# A Nanobody on TauB, One Substitution at a Time

The target is the taurine import ATP-binding protein TauB from *Shigella flexneri*, and the binder is a nanobody; each chain is numbered sequentially.

Target sequence: MLQISHLYADYGGKPALEDINLTLESGELLVVLGPSGCGKTTLLNLIAGFVPYQHGSIQLAGKRIEGPGAERGVVFQNEGLLPWRNVQDNVAFGLQLAGIEKMQRLEIAHQMLKKVGLEGAEKRYIWQLSDGQRQRVGIARALAANPQLLLLDEPFGALDAFTRDQMQTLLLKLWQETGKQVLLITHDIEEAVFMATELVLLSSGPGRVLERLRLNFARRFVAGESSRSIKSDPQFIAMREYVLSRVFEQREAFS

Starting nanobody: QVQLQESGGGLVQAGGSLRLSCAASGYTYSINFMGWYRQAPGKEREFVAAILWDGSTEYADSVKGRFTISRDNAKNTVYLQMNSLKPEDTAVYYCAAQLRSSSSRLYWGQGTQVTVSS

The predicted pose of the binder on its target:
């Protein structure tokens, strides 16, 4: 369980987040939606342990987060892959830093690549991959250390619509298969409504929780409904339009 | 629109030293890594060294122990200290950078010539 209590944080000396209170239960997929800006990414970096916060607490499984740790896997928008390393060595990088023996870490890398549908690509280099394949490698790398929480910062934003749909469905299948907690940050409204079991809308500057919605479209997908059928459902369309109107109201209030 | 400006190349005798500099500008996202590649005549461009966003460094096996990469965050500048230079280090050295929120494509400098005479 991820628990955030009365969290305050600055970015560059200006308030970025104000009094954030959030709880994410095991097996839930939380999506944080808000306009492009510092609040969403600041929140992710605080949970990852990359930056300090000013007030409040962040706990995972009852333990306060005090820095980077293997129990949290991070996927950035550009994946952050190392172009001088091949695919398997990228996936195994965190294990290598942790001192895991080569044979063992490469076997783990192989299993993770299989889970993301890249079996056979182990010795290829990053420049030989499509954008979607590179993101699959980034997800495999984040999973390799067997984290409790997967953190994704706009993971599909640079992808074309067809590839984005494939990656969203891959992530949902991995979420069901592994049972991990997931926190995903996006500004894409349809993505947020489709993928969330819990959806949080953040205000712009400073970020505050505007609304929290419980959704089930992701659970319908993993239970067997097609993404096309779900996205054509009047209930989905109505929720997407509701969330759009709430986001648009925020932009007008701050522009 | 990342701009990388290299300096410090030149001619040096074997066993000598050079220090390359690369100043980065024109970006709105954080840098994932900055580093150096080199290309000798008739050969493919090869990795030399990199410094990542968390300050960790990596080196090609051929330069380990002789080359040191460092960064001055105040100047957005990366340095490559090249010691115990060999004729096989002769190449055009290119600065490279990758942004955290851009595509995985590398941004390149214009290159600086390093020539090591025997």
């Amino acid at each position: 369980m991820l628990q955030i209590s009365h969290l305050y944080a600055d970015y560059g000396g200006k308030p970025a987040l104000e009094d954030i209170n959030l709880t994410l239960e095991s097996g839930e997929l939380l999506v944080v939606l808000g306009p492009s800006g510092c609040g969403k990414t600041t929140l992710l970096n605080l949970i990852a342990g990359f930056v300090p916060y000013q007030h409040g607490s962040i706990q995972l499984a009852g333990k306060r987060i005090e820095g980077p740790g293997a129990e949290r896997g991070v996927v950035f928008q550009n994946e952050g892959l190392l172009p001088w390393r091949n695919v398997q060595d990228n996936v195994a990088f965190g294990l290598q830093l942790a001192g895991i023996e080569k044979m063992q870490r490469l076997e783990i890398a192989h299993q993770m690549l299989k889970k993301v549908g890249l079996e056979g690509a182990e010795k290829r280099y990053i420049w030989q991959l499509s954008d979607g394949q590179r993101q699959r490698v980034g997800i495999a790398r984040a999973l390799a250390a067997n984290p409790q929480l997967l953190l994704l910062d706009e993971p599909f934003g640079a992808l074309d619509a067809f590839t984005r749909d494939q990656m969203q469905t891959l992530l949902l299948k991995l979420w069901q298969e592994t049972g991990k907690q997931v926190l995903l940050i996006t500004h894409d409204i349809e993505e947020a409504v489709f993928m969330a079991t819990e959806l949080v809308l953040l205000s712009s500057g400073p970020g505050r929780v505007l609304e929290r919605l419980r959704l089930n479209f992701a659970r319908r997908f993993v239970a067997g409904e097609s993404s096309r059928s779900i996205k054509s459902d009047p209930q989905f369309i109505a929720m997407r339009e509701y969330v759009l109107s709430r986001v648009f109201e925020q932009r007008e209030a701050f522009s | 629109q990342v701009q990388l400006q290299e300096s410090g190349g030149g001619l040096v005798q074997a066993g000598g030293s050079l220090r390359l500099s690369c100043a980065a500008s024109g970006y709105t996202y954080s840098i994932n890594f900055m580093g150096w590649y080199r290309q000798a005549p008739g050969k493919e461009r090869e990795f030399v060294a990199a410094i990542l966003w968390d300050g960790s460094t990596e080196y090609a096996d051929s330069v380990k122990g002789r080359f040191t990469i460092s960064r001055d965050n105040a100047k957005n500048t990366v340095y490559l200290q090249m010691n115990s230079l060999k004729p096989e280090d002769t190449a055009v050295y290119y600065c490279a950078a990758q942004l955290r929120s851009s595509s995985s494509r590398l941004y390149w400098g214009q290159g600086t010539q390093v020539t090591v005479s025997s």

Structures and outcomes alike are computed, not measured: the effect of each sequence change is inferred from how favorably a structure prediction model rates the interface.

## CDR3 at position 102

The opening round makes the substitution S102G. Ser102 sits in CDR3, the nanobody's third binding loop, where it only grazes the target's Asn78. Glycine removes the side chain altogether.

The change is predicted to boost binding, so S102G is carried forward. The backbone of Gly102 now hydrogen-bonds to the target's Gln77. Elsewhere, the binder's Asn32 side chain bonds to the backbone of Gly80, Trp53 packs against Phe76, and Asp54 rests on Pro68. Glycine is the smallest residue, and the likely benefit is that the loop can lie closer to the target.

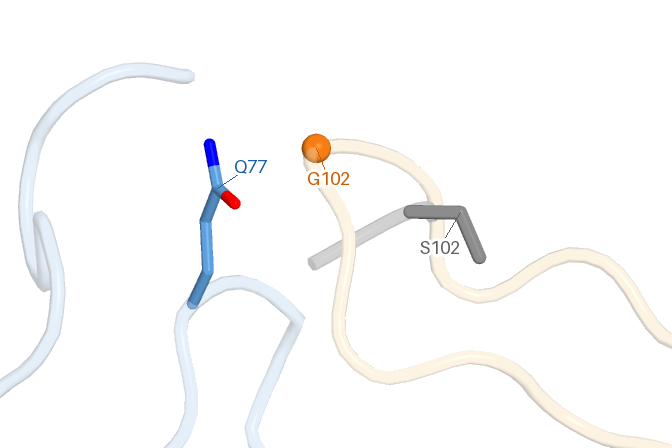
Close-up of S102G, with the old side chain in gray, the new one in orange and the target's Gln77 in blue. Only one of the repeated predictions is pictured each time, with dashes for its possible hydrogen bonds; some don't hold up in repeat predictions, and the text doesn't count them.

## CDR2 at positions 52 and 58

The next round tries L52P in CDR2, the second binding loop. In the incumbent, Leu52 packs against the target's Leu82 and Phe93, a greasy side chain on a greasy patch.

L52P is predicted to diminish binding severely, and the incumbent stays. The model finds no placement it trusts for this variant, so there are no new contacts to compare. Proline is a rigid residue with less hydrophobic surface than leucine, which probably suits this patch poorly.

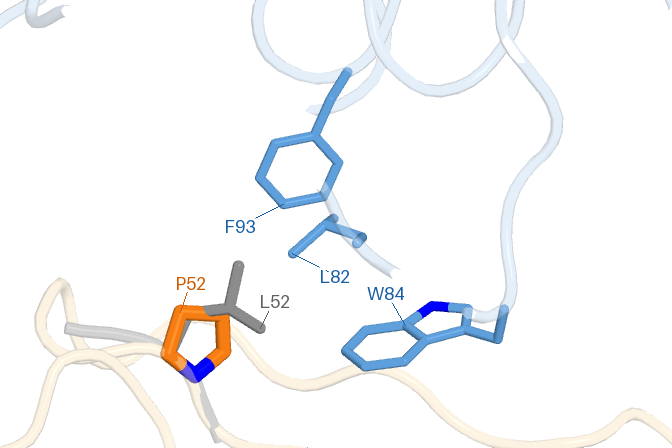
Close-up of L52P beside the target's Leu82, Trp84 and Phe93.

Still in CDR2, E58Y replaces an acid with a large aromatic. Glu58 hydrogen-bonds to the target's Trp84, packs on Trp84 and Phe93, and forms a salt bridge with Arg85. Tyrosine could in principle stack on the aromatics, but it carries no charge.

Binding is predicted to diminish sharply, and Glu58 is kept. Again the model settles on no reliable pose. The plainest inference is that the target's positive Arg85 loses its negative partner.

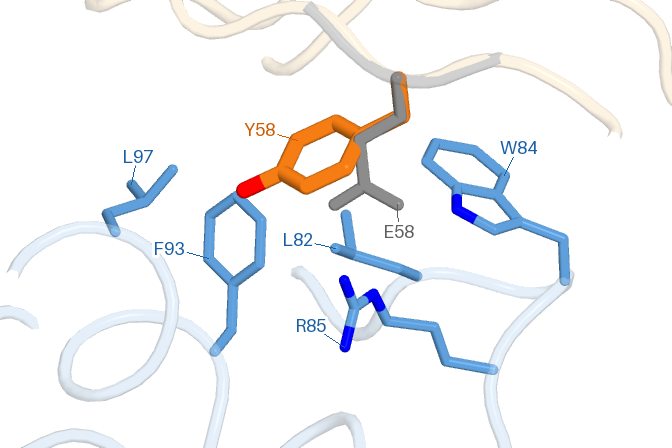
Close-up of E58Y with the target's Leu82, Trp84, Arg85, Phe93 and Leu97.

## CDR3 from position 98 to 102

Attention returns to CDR3 with R100E. Arg100 does two jobs in the incumbent: it hydrogen-bonds to the target's Asn45 and packs on Phe50 and Phe76. Glutamate is shorter and reverses the charge.

This substitution, too, is predicted to diminish binding by a wide margin, and it is dropped. No dependable pose emerges. Glutamate probably cannot match arginine's combination of reach and packing surface.

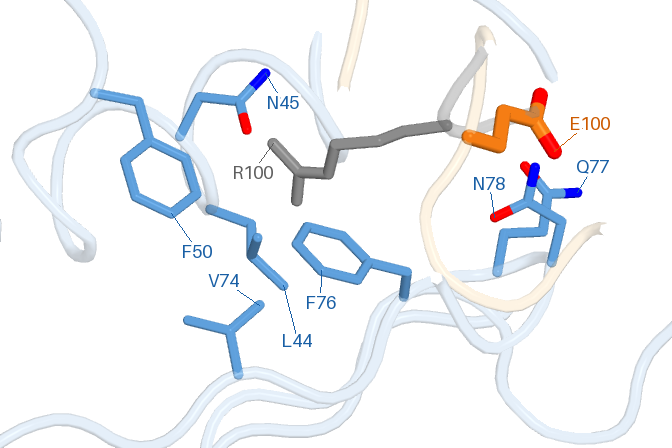
Close-up of R100E with the target's Leu44, Asn45, Phe50, Val74, Phe76, Gln77 and Asn78.

Two positions earlier in the loop, Q98W swaps a medium-sized polar residue for the bulkiest one. Gln98 makes only marginal contact with the target's Asn78, Gly80 and Leu81.

The larger side chain is predicted to diminish binding heavily, so Gln98 remains. The variant has no confidently placed interface. Tryptophan's bulk may simply be hard to fit here, though without a trusted pose this stays a guess.

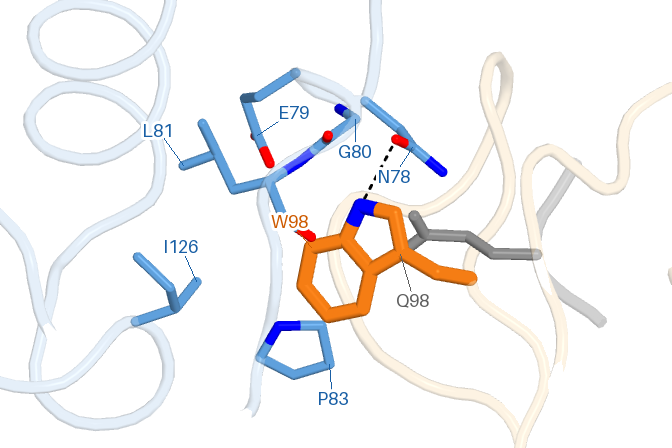
Close-up of Q98W near the target's Asn78, Glu79, Gly80, Leu81, Pro83 and Ile126.

The same position is then given a positive charge, Q98K. The starting point is unchanged: Gln98 with its faint contacts to Asn78, Gly80 and Leu81.

Here the model predicts a boost to binding, and Q98K joins S102G in the incumbent. Lys98 forms a salt bridge with the target's Glu79, and this pairing of opposite charges is the likely reason. Other contacts shift as well. Asn32 now bonds to the backbone of Asn78 rather than Gly80, Phe33 reaches Leu82, and the backbone of Arg100 bonds with that of Gln77. In exchange, Ser56 lets go of Leu97 and Glu58 of Phe93.

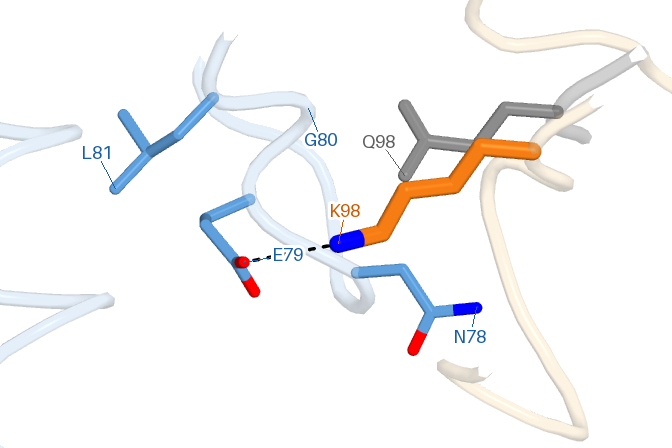
Close-up of Q98K with the target's Asn78, Glu79, Gly80 and Leu81.

The following round, G102S, puts the original serine back, now alongside Lys98. In the incumbent, Gly102 hydrogen-bonds through its backbone to the target's Gln77 and Asn78.

Restoring serine is predicted to diminish binding greatly, and Gly102 stays. The model no longer commits to a pose. Even a small side chain may crowd this close backbone contact, a reading that agrees with the earlier gain from S102G.

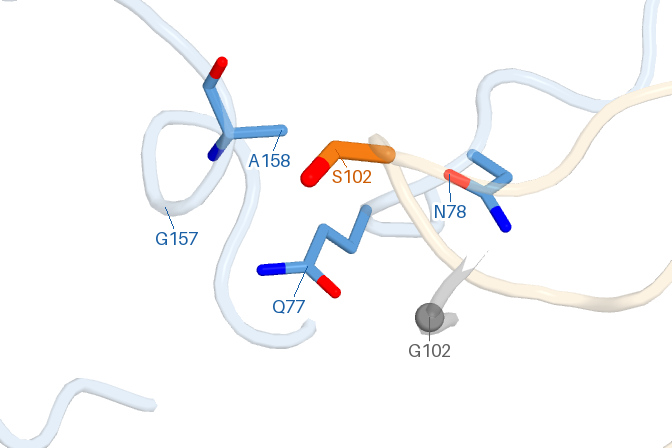
Close-up of G102S with the target's Gln77, Asn78, Gly157 and Ala158.

## CDR2 at position 58, with phenylalanine

E58F tests another aromatic in CDR2. Glu58 still hydrogen-bonds to the target's Trp84, packs on it, and pairs with Arg85.

Phenylalanine is predicted to diminish binding strongly, as tyrosine is, and the incumbent is unchanged. No reliable pose results. Phenylalanine lacks both charge and polarity, so it can supply neither the salt bridge nor the hydrogen bond.

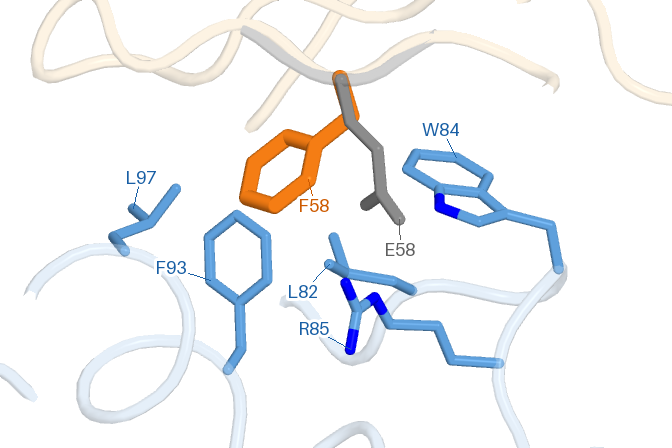
Close-up of E58F with the target's Leu82, Trp84, Arg85, Phe93 and Leu97.

## CDR3 at positions 100 and 98

R100D offers position 100 a short acid. Arg100 now has more to lose: besides its bond to the target's Asn45 and its packing on Phe50 and Phe76, its backbone bonds with the backbones of Gln77 and Asn78.

The prediction is a large loss of binding, and Arg100 is retained. The model gives no pose worth interpreting. Aspartate is much smaller than arginine and probably cannot span the same contacts.

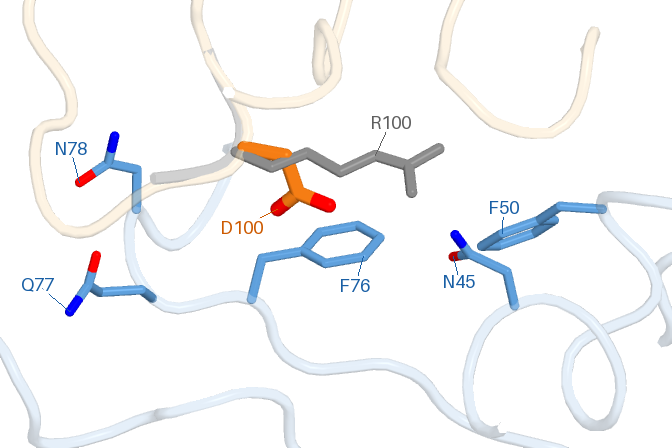
Close-up of R100D with the target's Asn45, Phe50, Phe76, Gln77 and Asn78.

K98N replaces the lysine that pairs with the target's Glu79 with a shorter, neutral residue.

It is predicted to diminish binding markedly, and Lys98 holds its place. No trusted pose appears. Losing the positive charge is a reasonable explanation for part of the drop. It may not be all of it, and the contacts do not settle the matter.

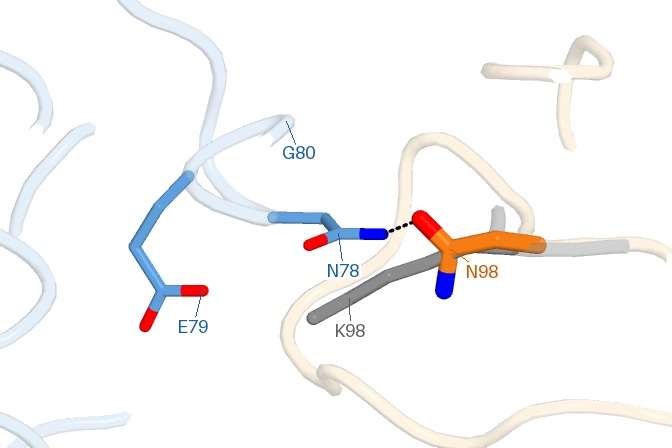
Close-up of K98N with the target's Asn78, Glu79 and Gly80.

R100F keeps a large side chain at position 100 but gives up the charge. On paper, phenylalanine could still pack where Arg100 meets the target's Phe50 and Phe76, though it cannot hydrogen-bond to Asn45 through its side chain.

Binding is predicted to fall far below the incumbent's, so the substitution is rejected. Without a confident pose, the best inference is that greasy surface alone does not replace arginine's polar end.

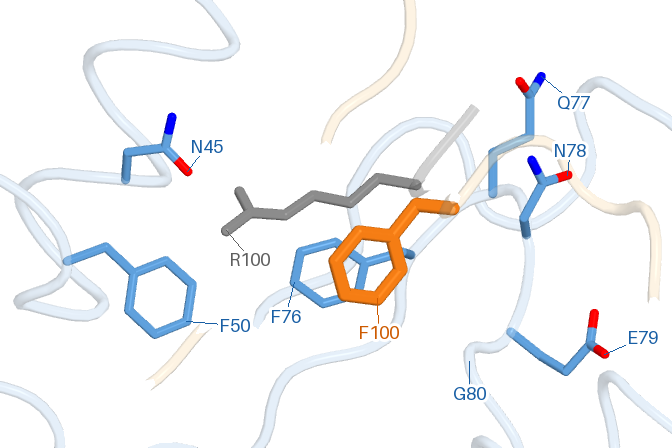
Close-up of R100F with the target's Asn45, Phe50, Phe76, Gln77, Asn78, Glu79 and Gly80.

R100E now returns, this time with Lys98 present. Arg100 has the same contacts as in the previous round: Asn45, Phe50 and Phe76 through its side chain, Gln77 and Asn78 through its backbone.

The new background does not rescue it: glutamate is again predicted to diminish binding drastically, and Arg100 stays. Once more there is no settled pose, and the earlier inference about reach and packing still fits.

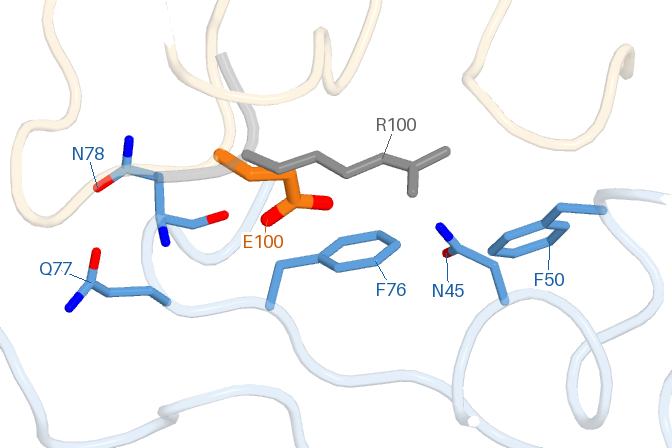
Close-up of R100E, with Lys98 in the background sequence, and the target's Asn45, Phe50, Phe76, Gln77 and Asn78.

## CDR2 at positions 53 and 58

W53R exchanges a broad aromatic for a charged chain. Trp53, in CDR2, packs on the target's Phe50, Phe76 and Arg141.

The substitution is predicted to diminish binding profoundly, and Trp53 is kept. The model reaches no firm pose. Arginine gives up aromatic surface against two phenylalanines and brings a positive charge towards the target's own Arg141, which is likely unfavorable.

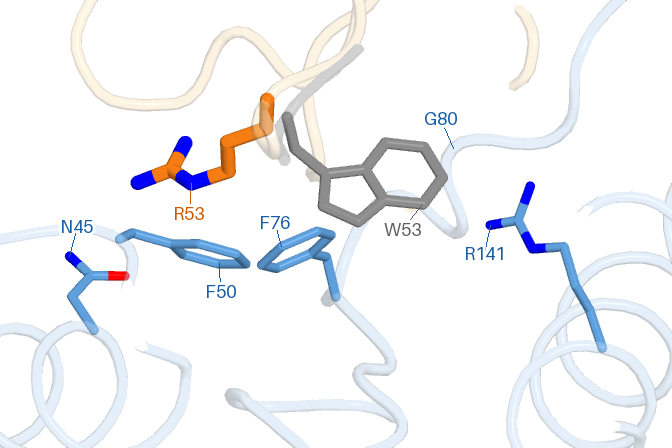
Close-up of W53R with the target's Asn45, Phe50, Phe76, Gly80 and Arg141.

E58D keeps the negative charge at position 58 but shortens the side chain by one carbon. Glu58 enters the round bonded to the target's Trp84, packed on it, and paired with Arg85.

Aspartate is predicted to boost binding, and E58D enters the incumbent beside S102G and Q98K. Asp58 keeps the hydrogen bond, the packing and the salt bridge, and also packs on Phe93. The shorter acid apparently fits this pocket a little better while preserving the charge.

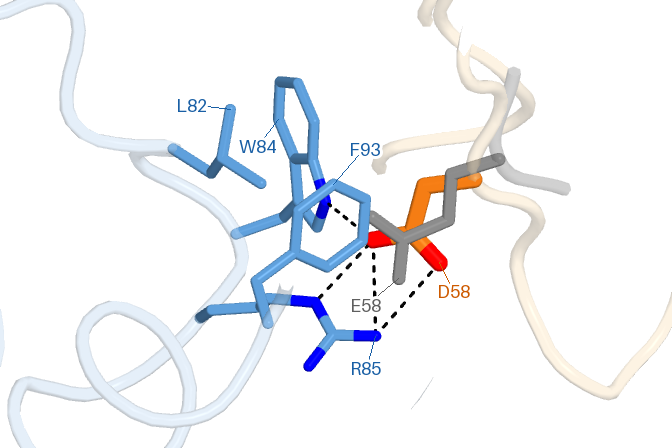
Close-up of E58D with the target's Leu82, Trp84, Arg85 and Phe93.

## CDR3 at position 100, with Asp58 in place

R100F is tried again, now with Asp58 in the incumbent. Arg100 still bonds to the target's Asn45, packs on Phe50 and Phe76, and shares backbone bonds with Gln77 and Asn78.

Phenylalanine is once more predicted to diminish binding by a large amount, and Arg100 remains. This time there are contacts to read. Phe100 packs on Phe76 and keeps backbone bonds to Asn78, but the contacts with Asn45, Phe50 and Gln77 are gone. Asn32 also loses its bond to Asn78, Trp53 its packing on Val74, and Ser101 its packing on Gln77. A nonpolar ring cannot replace arginine's side-chain bond to Asn45, which likely contributes.

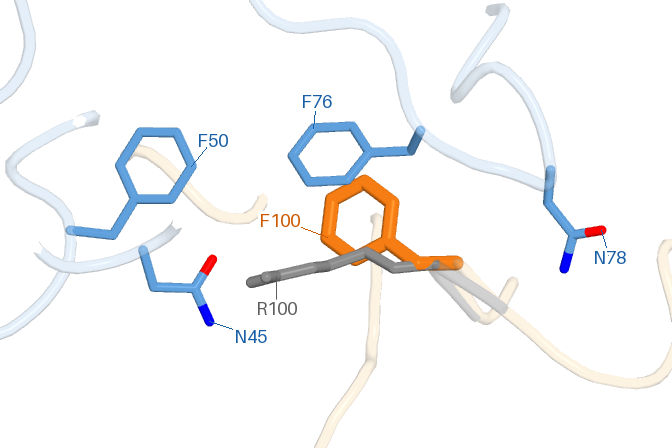
Close-up of R100F, with Asp58 in the background sequence, and the target's Asn45, Phe50, Phe76 and Asn78.

## The whole interface

The best design overall carries S102G, Q98K and E58D. It is predicted to bind far better than the starting nanobody, with a confidently modelled interface.

Final nanobody: QVQLQESGGGLVQAGGSLRLSCAASGYTYSINFMGWYRQAPGKEREFVAAILWDGSTDYADSVKGRFTISRDNAKNTVYLQMNSLKPEDTAVYYCAAKLRSGSSRLYWGQGTQVTVSS

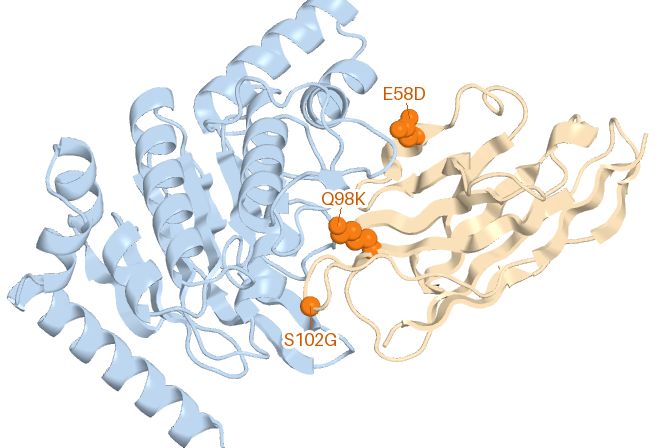
The whole final complex, with the target in pale blue, the binder in pale orange, and the side chains that differ from the start as orange spheres.

## What this target wants from a binder

The predictions favor matching each part of the TauB surface with its own chemistry. Near the target's Trp84 and Arg85, position 58 needs a negative charge, with aspartate favored over glutamate; the neutral aromatics tried there fare badly. Beside it, leucine at 52 suits Leu82 and Phe93, and proline does not.

Around Phe50 and Phe76, the predictions favor a broad aromatic at 53 and arginine at 100. Neither acids nor phenylalanine replace that arginine, which suggests that its polar bond and its packing both matter.

Opposite Glu79, position 98 favors lysine over glutamine, asparagine or tryptophan. Along Gln77 and Asn78, where CDR3 bonds largely through its backbone, glycine at 102 is favored over serine in both backgrounds tried.

Asn32, Phe33, Phe47 and Ala50 also touch the target in the final model, but they are never varied, so their importance remains an open question.